Designing a minibinder against a DinB family protein

The target is a DinB family protein from the Terrabacteria group.

Target sequence: MDEAGVRTVGDAFKTLFHELHDKLREQVRGLDQGTLNWRPLPKANSIAVLVTHSLGSEREMIRAVRSVASDRDRDSEFKVEAEAADLLGLLDQADRELDEHLAGLTVEDLTQDRPRKDQEPKPGLLWLISLRRCPSGAAPPALPLRRCPSGAAPPALRATSP

Starting binder: MTPDELMDEFERELRKIGGSAADEFIREVRADFDPELLNPDLEKYVKALLNFLKAYGEIFMKLLGFAASLQ

Structure prediction before any mutation:
């Protein structure tokens, strides 16, 4: 992979994740405060938790690709109660951080193994395109999920899946 | 969309990501909440969750298409 290939990957990822963040903004703006923080079961994740946790996972992934140490407090993400403005602020911050990281993306970031906590190292390109999507806040946190963090990419959705 | 159709879609999408764990969660939701399934809070939550899952699913499929184009 050359420098032009790195730019192509960075641009595609930026475009797709900005689109994702816009879709999440539509969700957040469309819900009242009670619905954002409502839990159907004591152990279930609210929509606010799902957004916070998904952005935390995304942030950790891009930092791993960029060889920046994780600063994530994963456990706190499952305990949030947030206003829409808080979540929109997180989405705005995610966009800014993503843009900054992708502007600095290198051939080595994409081609060399990048470790993540509790996971087998893989090249940064594979981290970027494997989209960590554990949106399953509907399942209690204590239940194992098939993927993800959450089984967000079922076998039928994986490109290289058996 | 009727409440029954909404709940059917909810169960289907949840099973895609959780397998047998989804069945347990669905059972607990039904057991611990108003059996009418017309609870406005539950309906709003289910709709929001479905939209959240669809957003991630759509972007993931586009990412897979991009990854395939690199080969």

All structures and outcomes described here are a structural model's predictions, unverified by experiment.

Trial 1. Does Leu49Met/Leu53Arg leave the starting design's binding intact? Prediction: yes, and it improves it. In the binder's third helix, Leu49 only grazes the target, whereas Met49 rests against target Leu50. Position 53 moves from target Pro135 to Ser136, a loop residue that may suit arginine's polar tip. The binder also shifts, and neither mutation can be credited alone. This design becomes the template, the best so far, on which further mutations are made.

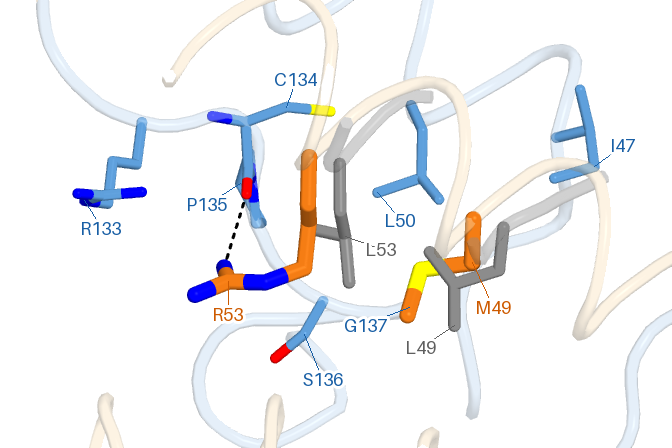
Leu49Met/Leu53Arg near target Leu50, Pro135 and Ser136, with old side chains gray, new ones orange and target residues blue. Each close-up shows one of several predicted models, with close polar atoms joined by dashes; the discussion ignores those that don't recur across predictions.

Trial 2. What's the verdict on Leu42Asp/Tyr56Leu? Prediction: unfavourable, with much weaker binding. Asp42 still meets target Trp38, but puts a charge where leucine offered a nonpolar surface. Tyr56 spans target Leu20, Leu24 and Leu131, while the smaller Leu56 reaches only Leu20. Either change could cost hydrophobic contact. The template stays.

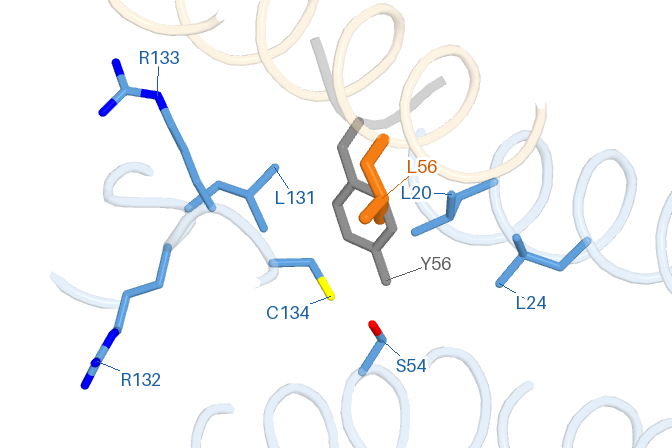
Tyr56Leu beside target Leu20, Leu24 and Leu131.

Trial 3. How does Tyr45Lys/Tyr56Leu change binding? Prediction: it erodes binding. Tyr45 lies against target Trp38, Pro40, Ser46 and Ile47 and hydrogen-bonds to the backbone of Asn45. Lys45 meets just Thr35 and Trp38, and Leu56 only brushes target Leu24. The binder sits differently altogether, suggesting that one or both tyrosines hold it in place. Neither mutation is kept.

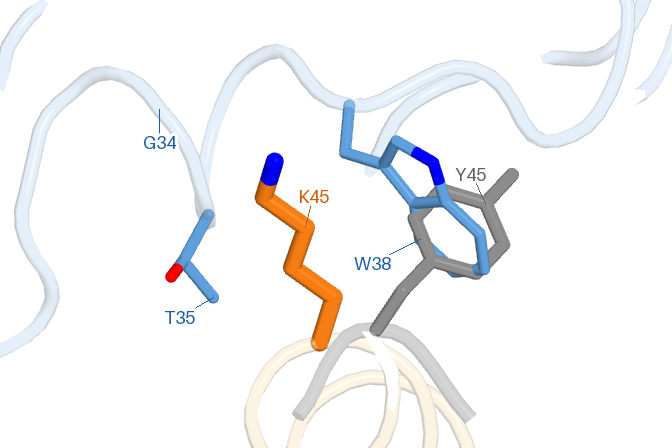
Tyr45Lys near target Thr35 and Trp38, with the old binder laid onto the new pose.

Trial 4. Does Asp32Met leave binding intact? Prediction: yes, and it strengthens it. In the binder's second helix, Asp32 has no stable target contact, while Met32 reaches target Pro40. A flexible, nonpolar side chain probably suits the proline ring better than a short acid does. Met32 joins the template.

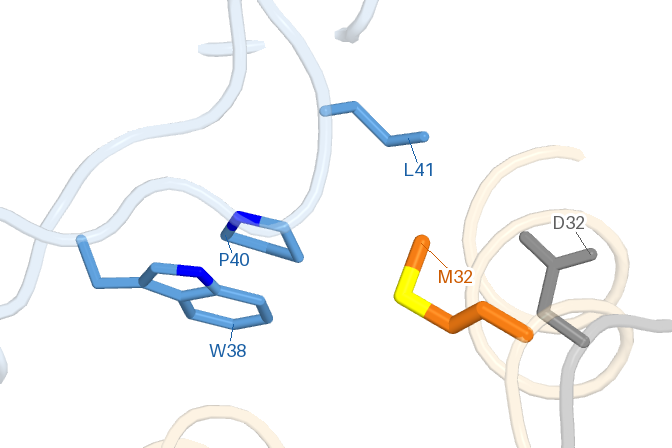
Asp32Met beside target Trp38, Pro40 and Leu41.

Trial 5. What's the verdict on Asn51Gln? Prediction: neutral, with binding essentially unchanged. Asn51 hydrogen-bonds to target Gln27. The longer Gln51 still touches that residue but loses the bond, which therefore seems to contribute little. The template keeps Asn51.

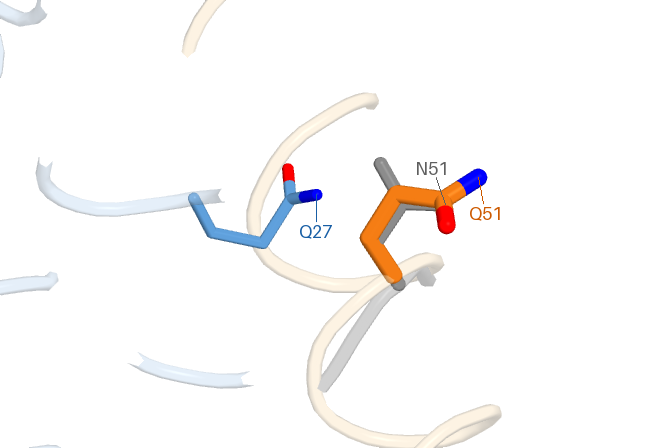
Asn51Gln next to target Gln27.

Trial 6. How does Leu14Glu/Lys44Phe/Phe52Leu/Arg53Met change binding? Prediction: it weakens binding. Glu14, in the first helix, gains hydrogen bonds to target Ser136 and the Gly137 backbone, and Phe44 keeps the lysine's contacts with target Leu31 and Thr35. However, Phe52 touches target Leu24, Gln27, Ile47 and Val51, and Leu52 here retains only Gln27. Position 53 slides from target Pro135 to Cys134. The new bonds apparently fail to offset the other changes, and the template stands.

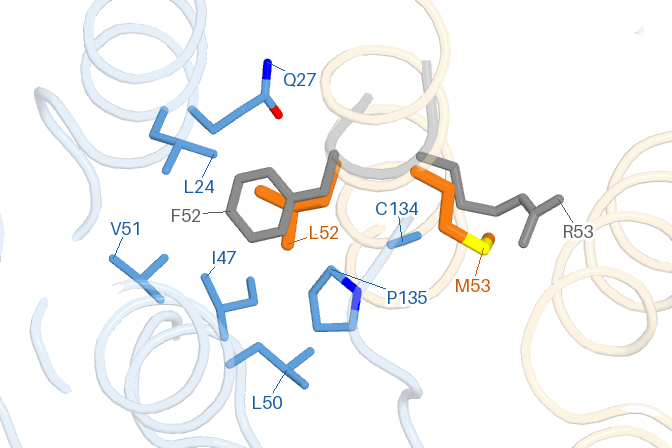
Phe52Leu/Arg53Met among target Leu24, Gln27, Ile47, Cys134 and Pro135.

Trial 7. Does Phe25Tyr/Glu28Gln/Tyr56Trp/Leu70Tyr leave binding intact? Prediction: no, it impairs binding severely. Tyr25 loses the phenylalanine's contact with target Pro40, while Gln28 stays on target Leu41. Trp56 keeps target Leu20 and gains Leu24 and Ser54, but gives up Leu131, Arg133 and Cys134. Tyr70 leaves target Leu125 for Thr8. The larger side chains may fit these sites poorly, though their effects cannot be separated. All are discarded.

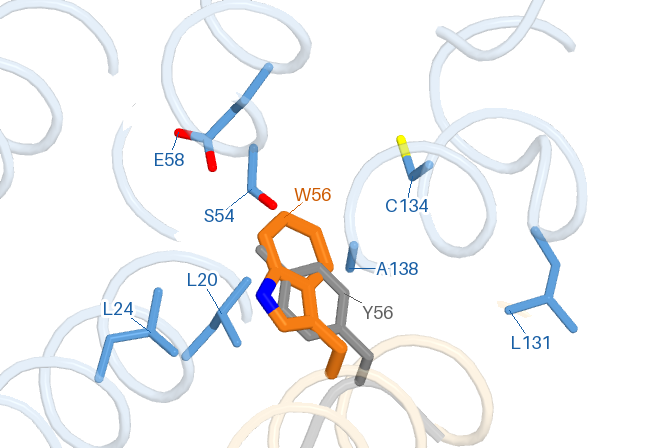
Tyr56Trp among target Leu20, Leu24, Ser54, Leu131 and Cys134.

Trial 8. What's the verdict on Asp41Ala/Phe52Leu/Ile59Thr/Phe60Asn? Prediction: favourable, as binding improves. Ala41 loses a hydrogen bond to target Thr35 but stays against Trp38. Leu52 keeps target Leu24, Gln27 and Ile47 and trades Val51 for Leu50 and Pro135. Thr59 touches target Leu16 and Phe17, a smaller patch than isoleucine covered. Asn60 keeps the phenylalanine's contact with target Leu131 and adds a hydrogen bond to the Arg132 backbone.

As the binder shifts, its Arg53 also bonds to the backbone of target Cys134 and Pro135, so polar groups may be gripping this loop better. Phe52Leu also appears in trial 6 with the opposite outcome, a warning against crediting one member of a set. The whole set enters the template.

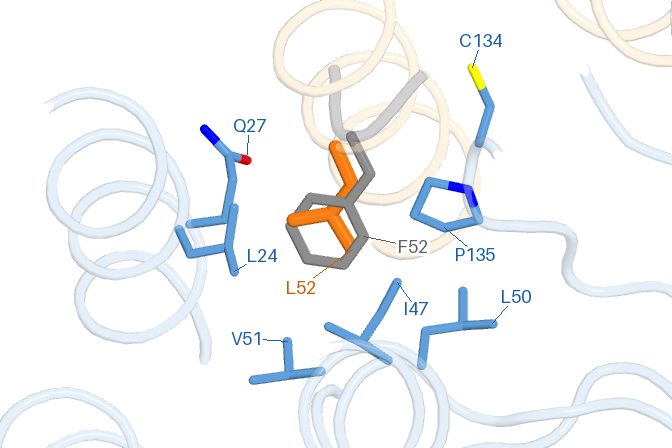
Phe52Leu among target Leu24, Gln27, Ile47, Leu50 and Pro135.

Trial 9. How does Leu52Val/Leu70Val change binding? Prediction: it erodes binding. Val52 keeps target Leu24, Gln27 and Leu50 but no longer reaches Ile47 or Pro135. Val70, near the binder's end, loses target Leu125. Valine is also nonpolar but seems too short at one or both sites. The template keeps both leucines.

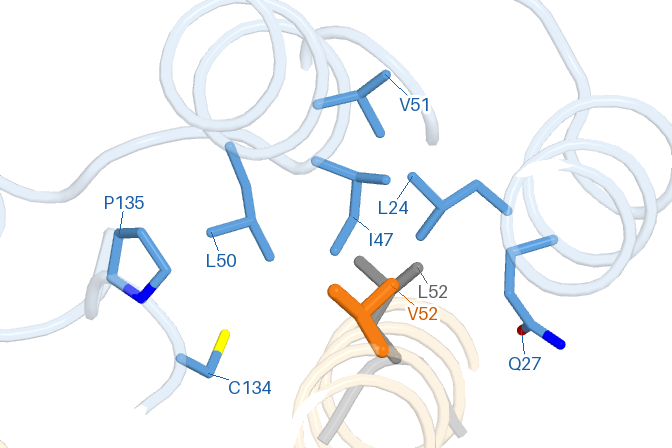
Leu52Val among target Leu24, Ile47, Leu50 and Pro135.

Trial 10. Does Phe25Tyr/Arg53Phe leave binding intact? Prediction: no, it impairs binding. Phe25 nestles between target loops, touching Pro40, Leu41, Ala44, Gly137 and Ala138. Tyr25 meets only Leu41 and Pro140, perhaps because its hydroxyl does not fit there. Phe53 still touches target Pro135, but its ring cannot replace arginine's hydrogen bonds to the backbone. The template is unchanged.

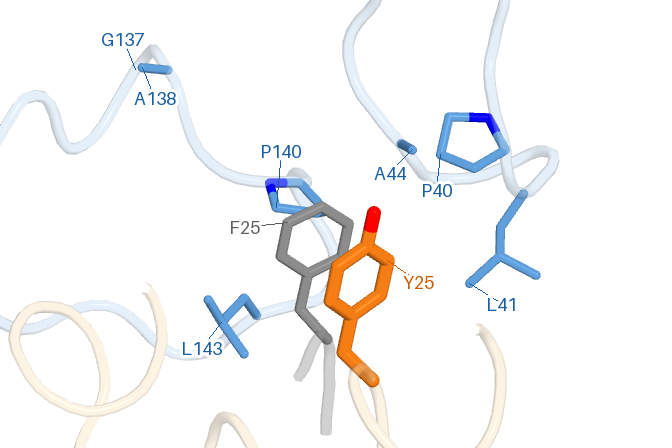
Phe25Tyr near target Pro40, Leu41, Ala44, Ala138 and Pro140.

Trial 11. What's the verdict on Phe25His/Tyr45Val/Tyr56Phe/Leu70Val? Prediction: unfavourable, with far weaker binding. His25 bonds to the backbone of target Pro40 but loses Ala44, Gly137 and Ala138. Val45 touches only target Thr35 and Trp38, without the tyrosine's hydrogen bond. Phe56 stays on target Leu20, Leu24 and Arg132 but loses Cys134 and Pro135, and Val70 scarcely reaches target Leu125. These losses probably add up, and none of the mutations is kept.

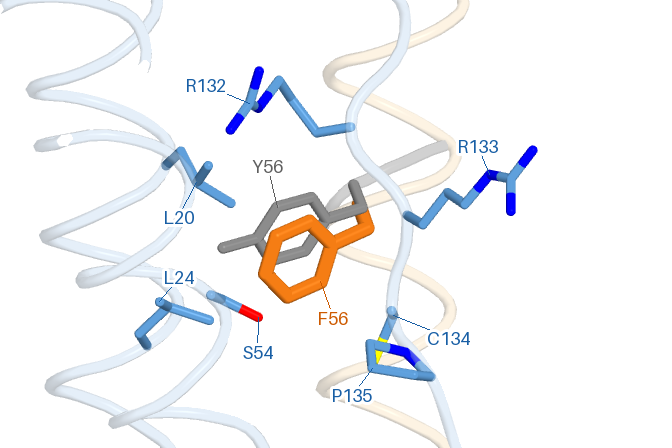
Tyr56Phe among target Leu20, Leu24, Arg132, Cys134 and Pro135.

Trial 12. How does Leu14Lys/Ala21Lys/Ala48Phe/Arg53Ser change binding? Prediction: it erodes binding sharply. The lysines replace residues with only marginal target contacts and make no lasting ones themselves. Ala48 fits against target Leu31 and Ile47. Phe48 leaves Leu31 and extends to Gln27, Leu50 and Val51, possibly crowding binder Leu52, which loses target Gln27. The short Ser53 forfeits arginine's bonds to the loop. The template stays.

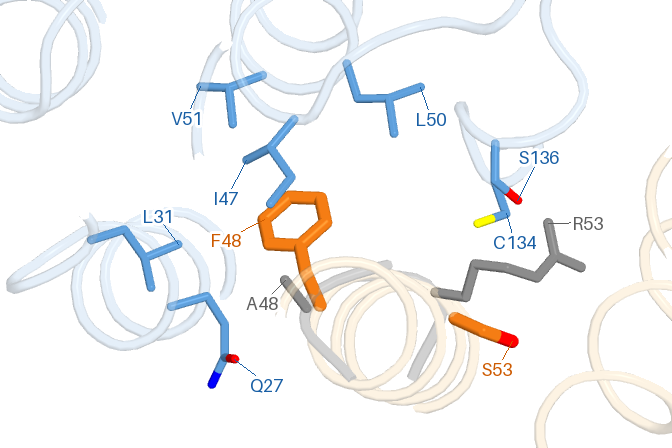
Ala48Phe/Arg53Ser near target Gln27, Leu31, Ile47, Leu50 and Cys134.

Trial 13. Does Lys62Glu/Ala67His leave binding intact? Prediction: no, it impairs binding greatly. Lys62 lies against target Leu16 and forms a salt bridge with Glu19, while Ala67 touches target Ile129. The binder now sits differently, and neither new residue holds a contact. Glu19 may repel the glutamate, and histidine may be too bulky beside Ile129. Both mutations are dropped.

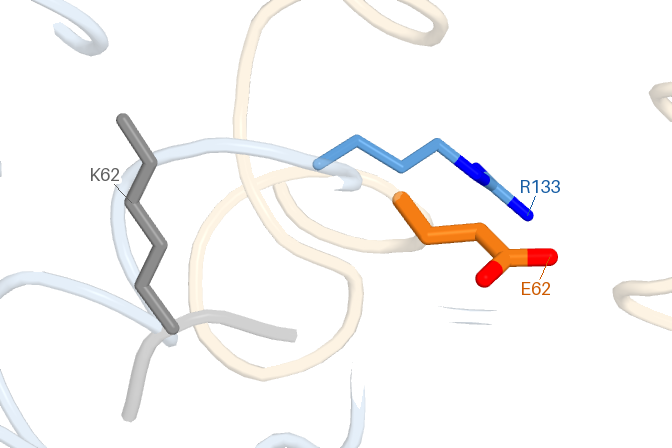
Lys62Glu with target Arg133, with the old binder laid onto the new pose.

Trial 14. What's the verdict on Glu28Arg/Leu52Tyr/Ala55Gly/Glu58Gln? Prediction: unfavourable, with much weaker binding. In the template, Glu28 touches target Leu41, Leu52 occupies a largely nonpolar pocket, and Ala55 and Glu58 meet target Lys23, the latter through a salt bridge. The mutant cannot be placed reliably on the target, so contacts cannot explain the result. Tyrosine might overfill the pocket, glycine might loosen the helix, and glutamine removes the charge pairing. The template stands.

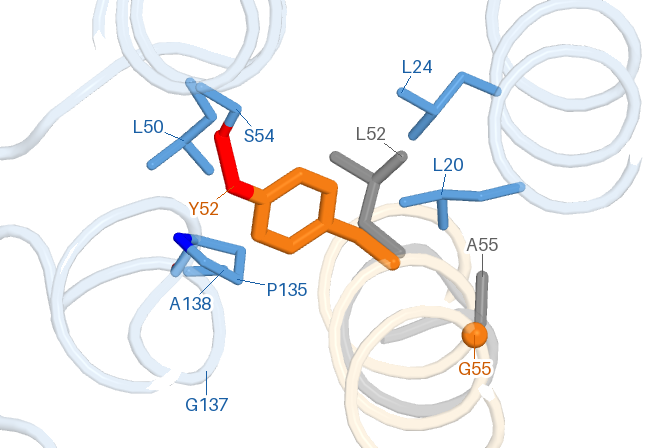
Leu52Tyr/Ala55Gly with target Leu20, Leu24, Leu50 and Pro135.

Trial 15. How does Arg53Glu/Leu63Phe change binding? Prediction: it weakens binding substantially. Glu53 still touches target Cys134, but a carboxylate cannot donate hydrogen bonds to backbone carbonyls as arginine can. Phe63 keeps the leucine's contacts with target Leu16, Phe17 and Leu131 and trades Arg132 for Phe13 and Ile129. Its bulk may displace binder Thr59 and Phe66, which lose target Phe17 and Ile129 respectively. Neither mutation is carried forward.

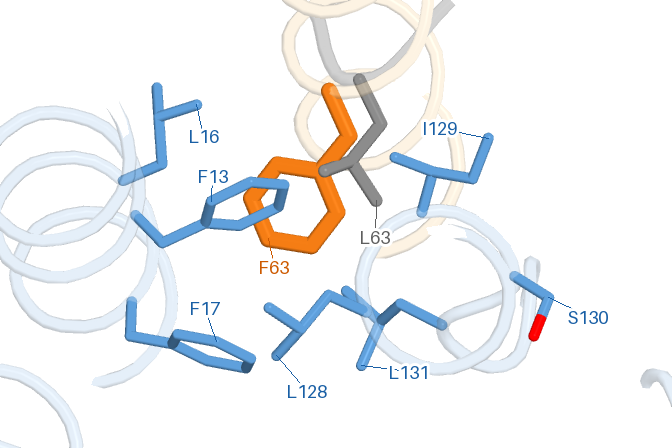
Leu63Phe among target Phe13, Leu16, Phe17, Ile129 and Leu131.

Trial 16. Does Tyr45Phe/Glu58Gln/Thr59Tyr/Asn60Tyr leave binding intact? Prediction: no, it impairs binding. Phe45 keeps the ring contacts but lacks the hydroxyl that bonds to target Asn45. Gln58 replaces the salt bridge to target Lys23 with a hydrogen bond. Tyr59 adds target Leu20, while Tyr60 stays on target Leu131 but loses the bond to the Arg132 backbone. The added nonpolar contact seems not to repay the polar losses, and the template stays.

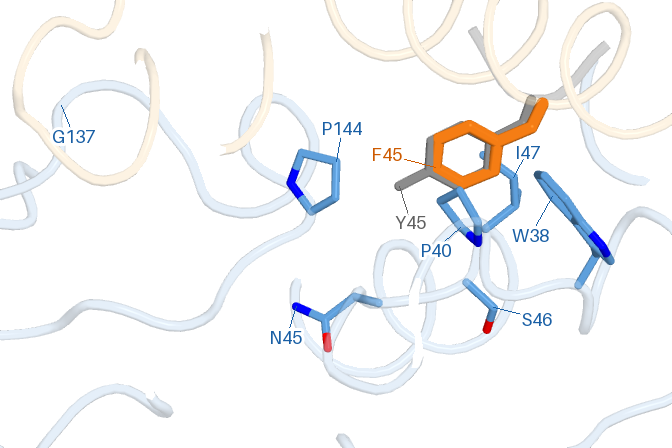
Tyr45Phe beside target Trp38, Pro40, Asn45, Ser46 and Ile47.

The best design overall comes from trial 8 and carries Asp32Met/Asp41Ala/Leu49Met/Phe52Leu/Leu53Arg/Ile59Thr/Phe60Asn. It is predicted to bind far better than the starting design, and its interface is modelled with confidence.

Final binder: MTPDELMDEFERELRKIGGSAADEFIREVRAMFDPELLNPALEKYVKAMLNLRKAYGETNMKLLGFAASLQ

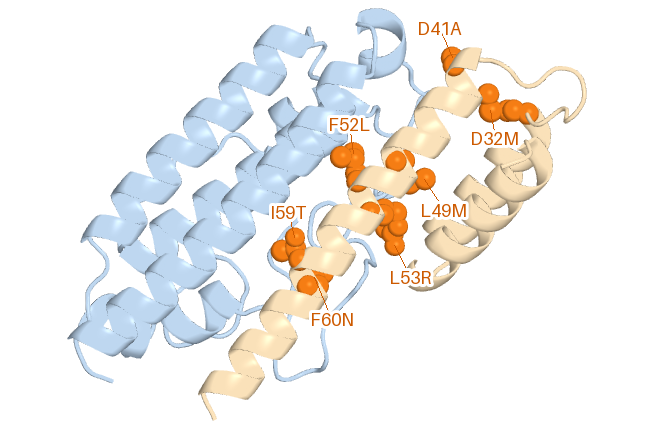
The whole final complex, with the target pale blue, the binder pale orange and side chains that differ from the start as orange spheres.

For this target, the predictions favour a long third helix with well-fitted nonpolar side chains. Binder Tyr45 covers target Trp38, Pro40 and Ile47, Leu52 and Tyr56 sit around target Leu24 and Pro135, Leu63 meets target Leu16 and Phe17, and Leu70 reaches target Leu125. Small alanines appear to suit positions 48 and 67. From the second helix, Phe25 and Met32 supply nonpolar contact around target Pro40.

The favoured polar residues have specific partners. Binder Arg53 and Asn60 bond to the backbone of the target loop from Arg132 to Pro135, while Glu58 and Lys62 pair with target Lys23 and Glu19. Position 51 tolerates asparagine or glutamine.

The predictions argue against replacing Phe25, Tyr45, Arg53 or Tyr56, shortening the leucines at 52 and 70, adding bulk at 48, 63 or 67, and reversing the charge at 62. Only Asp32Met and Asn51Gln are tested alone, so the other preferences are inferences from combined mutations.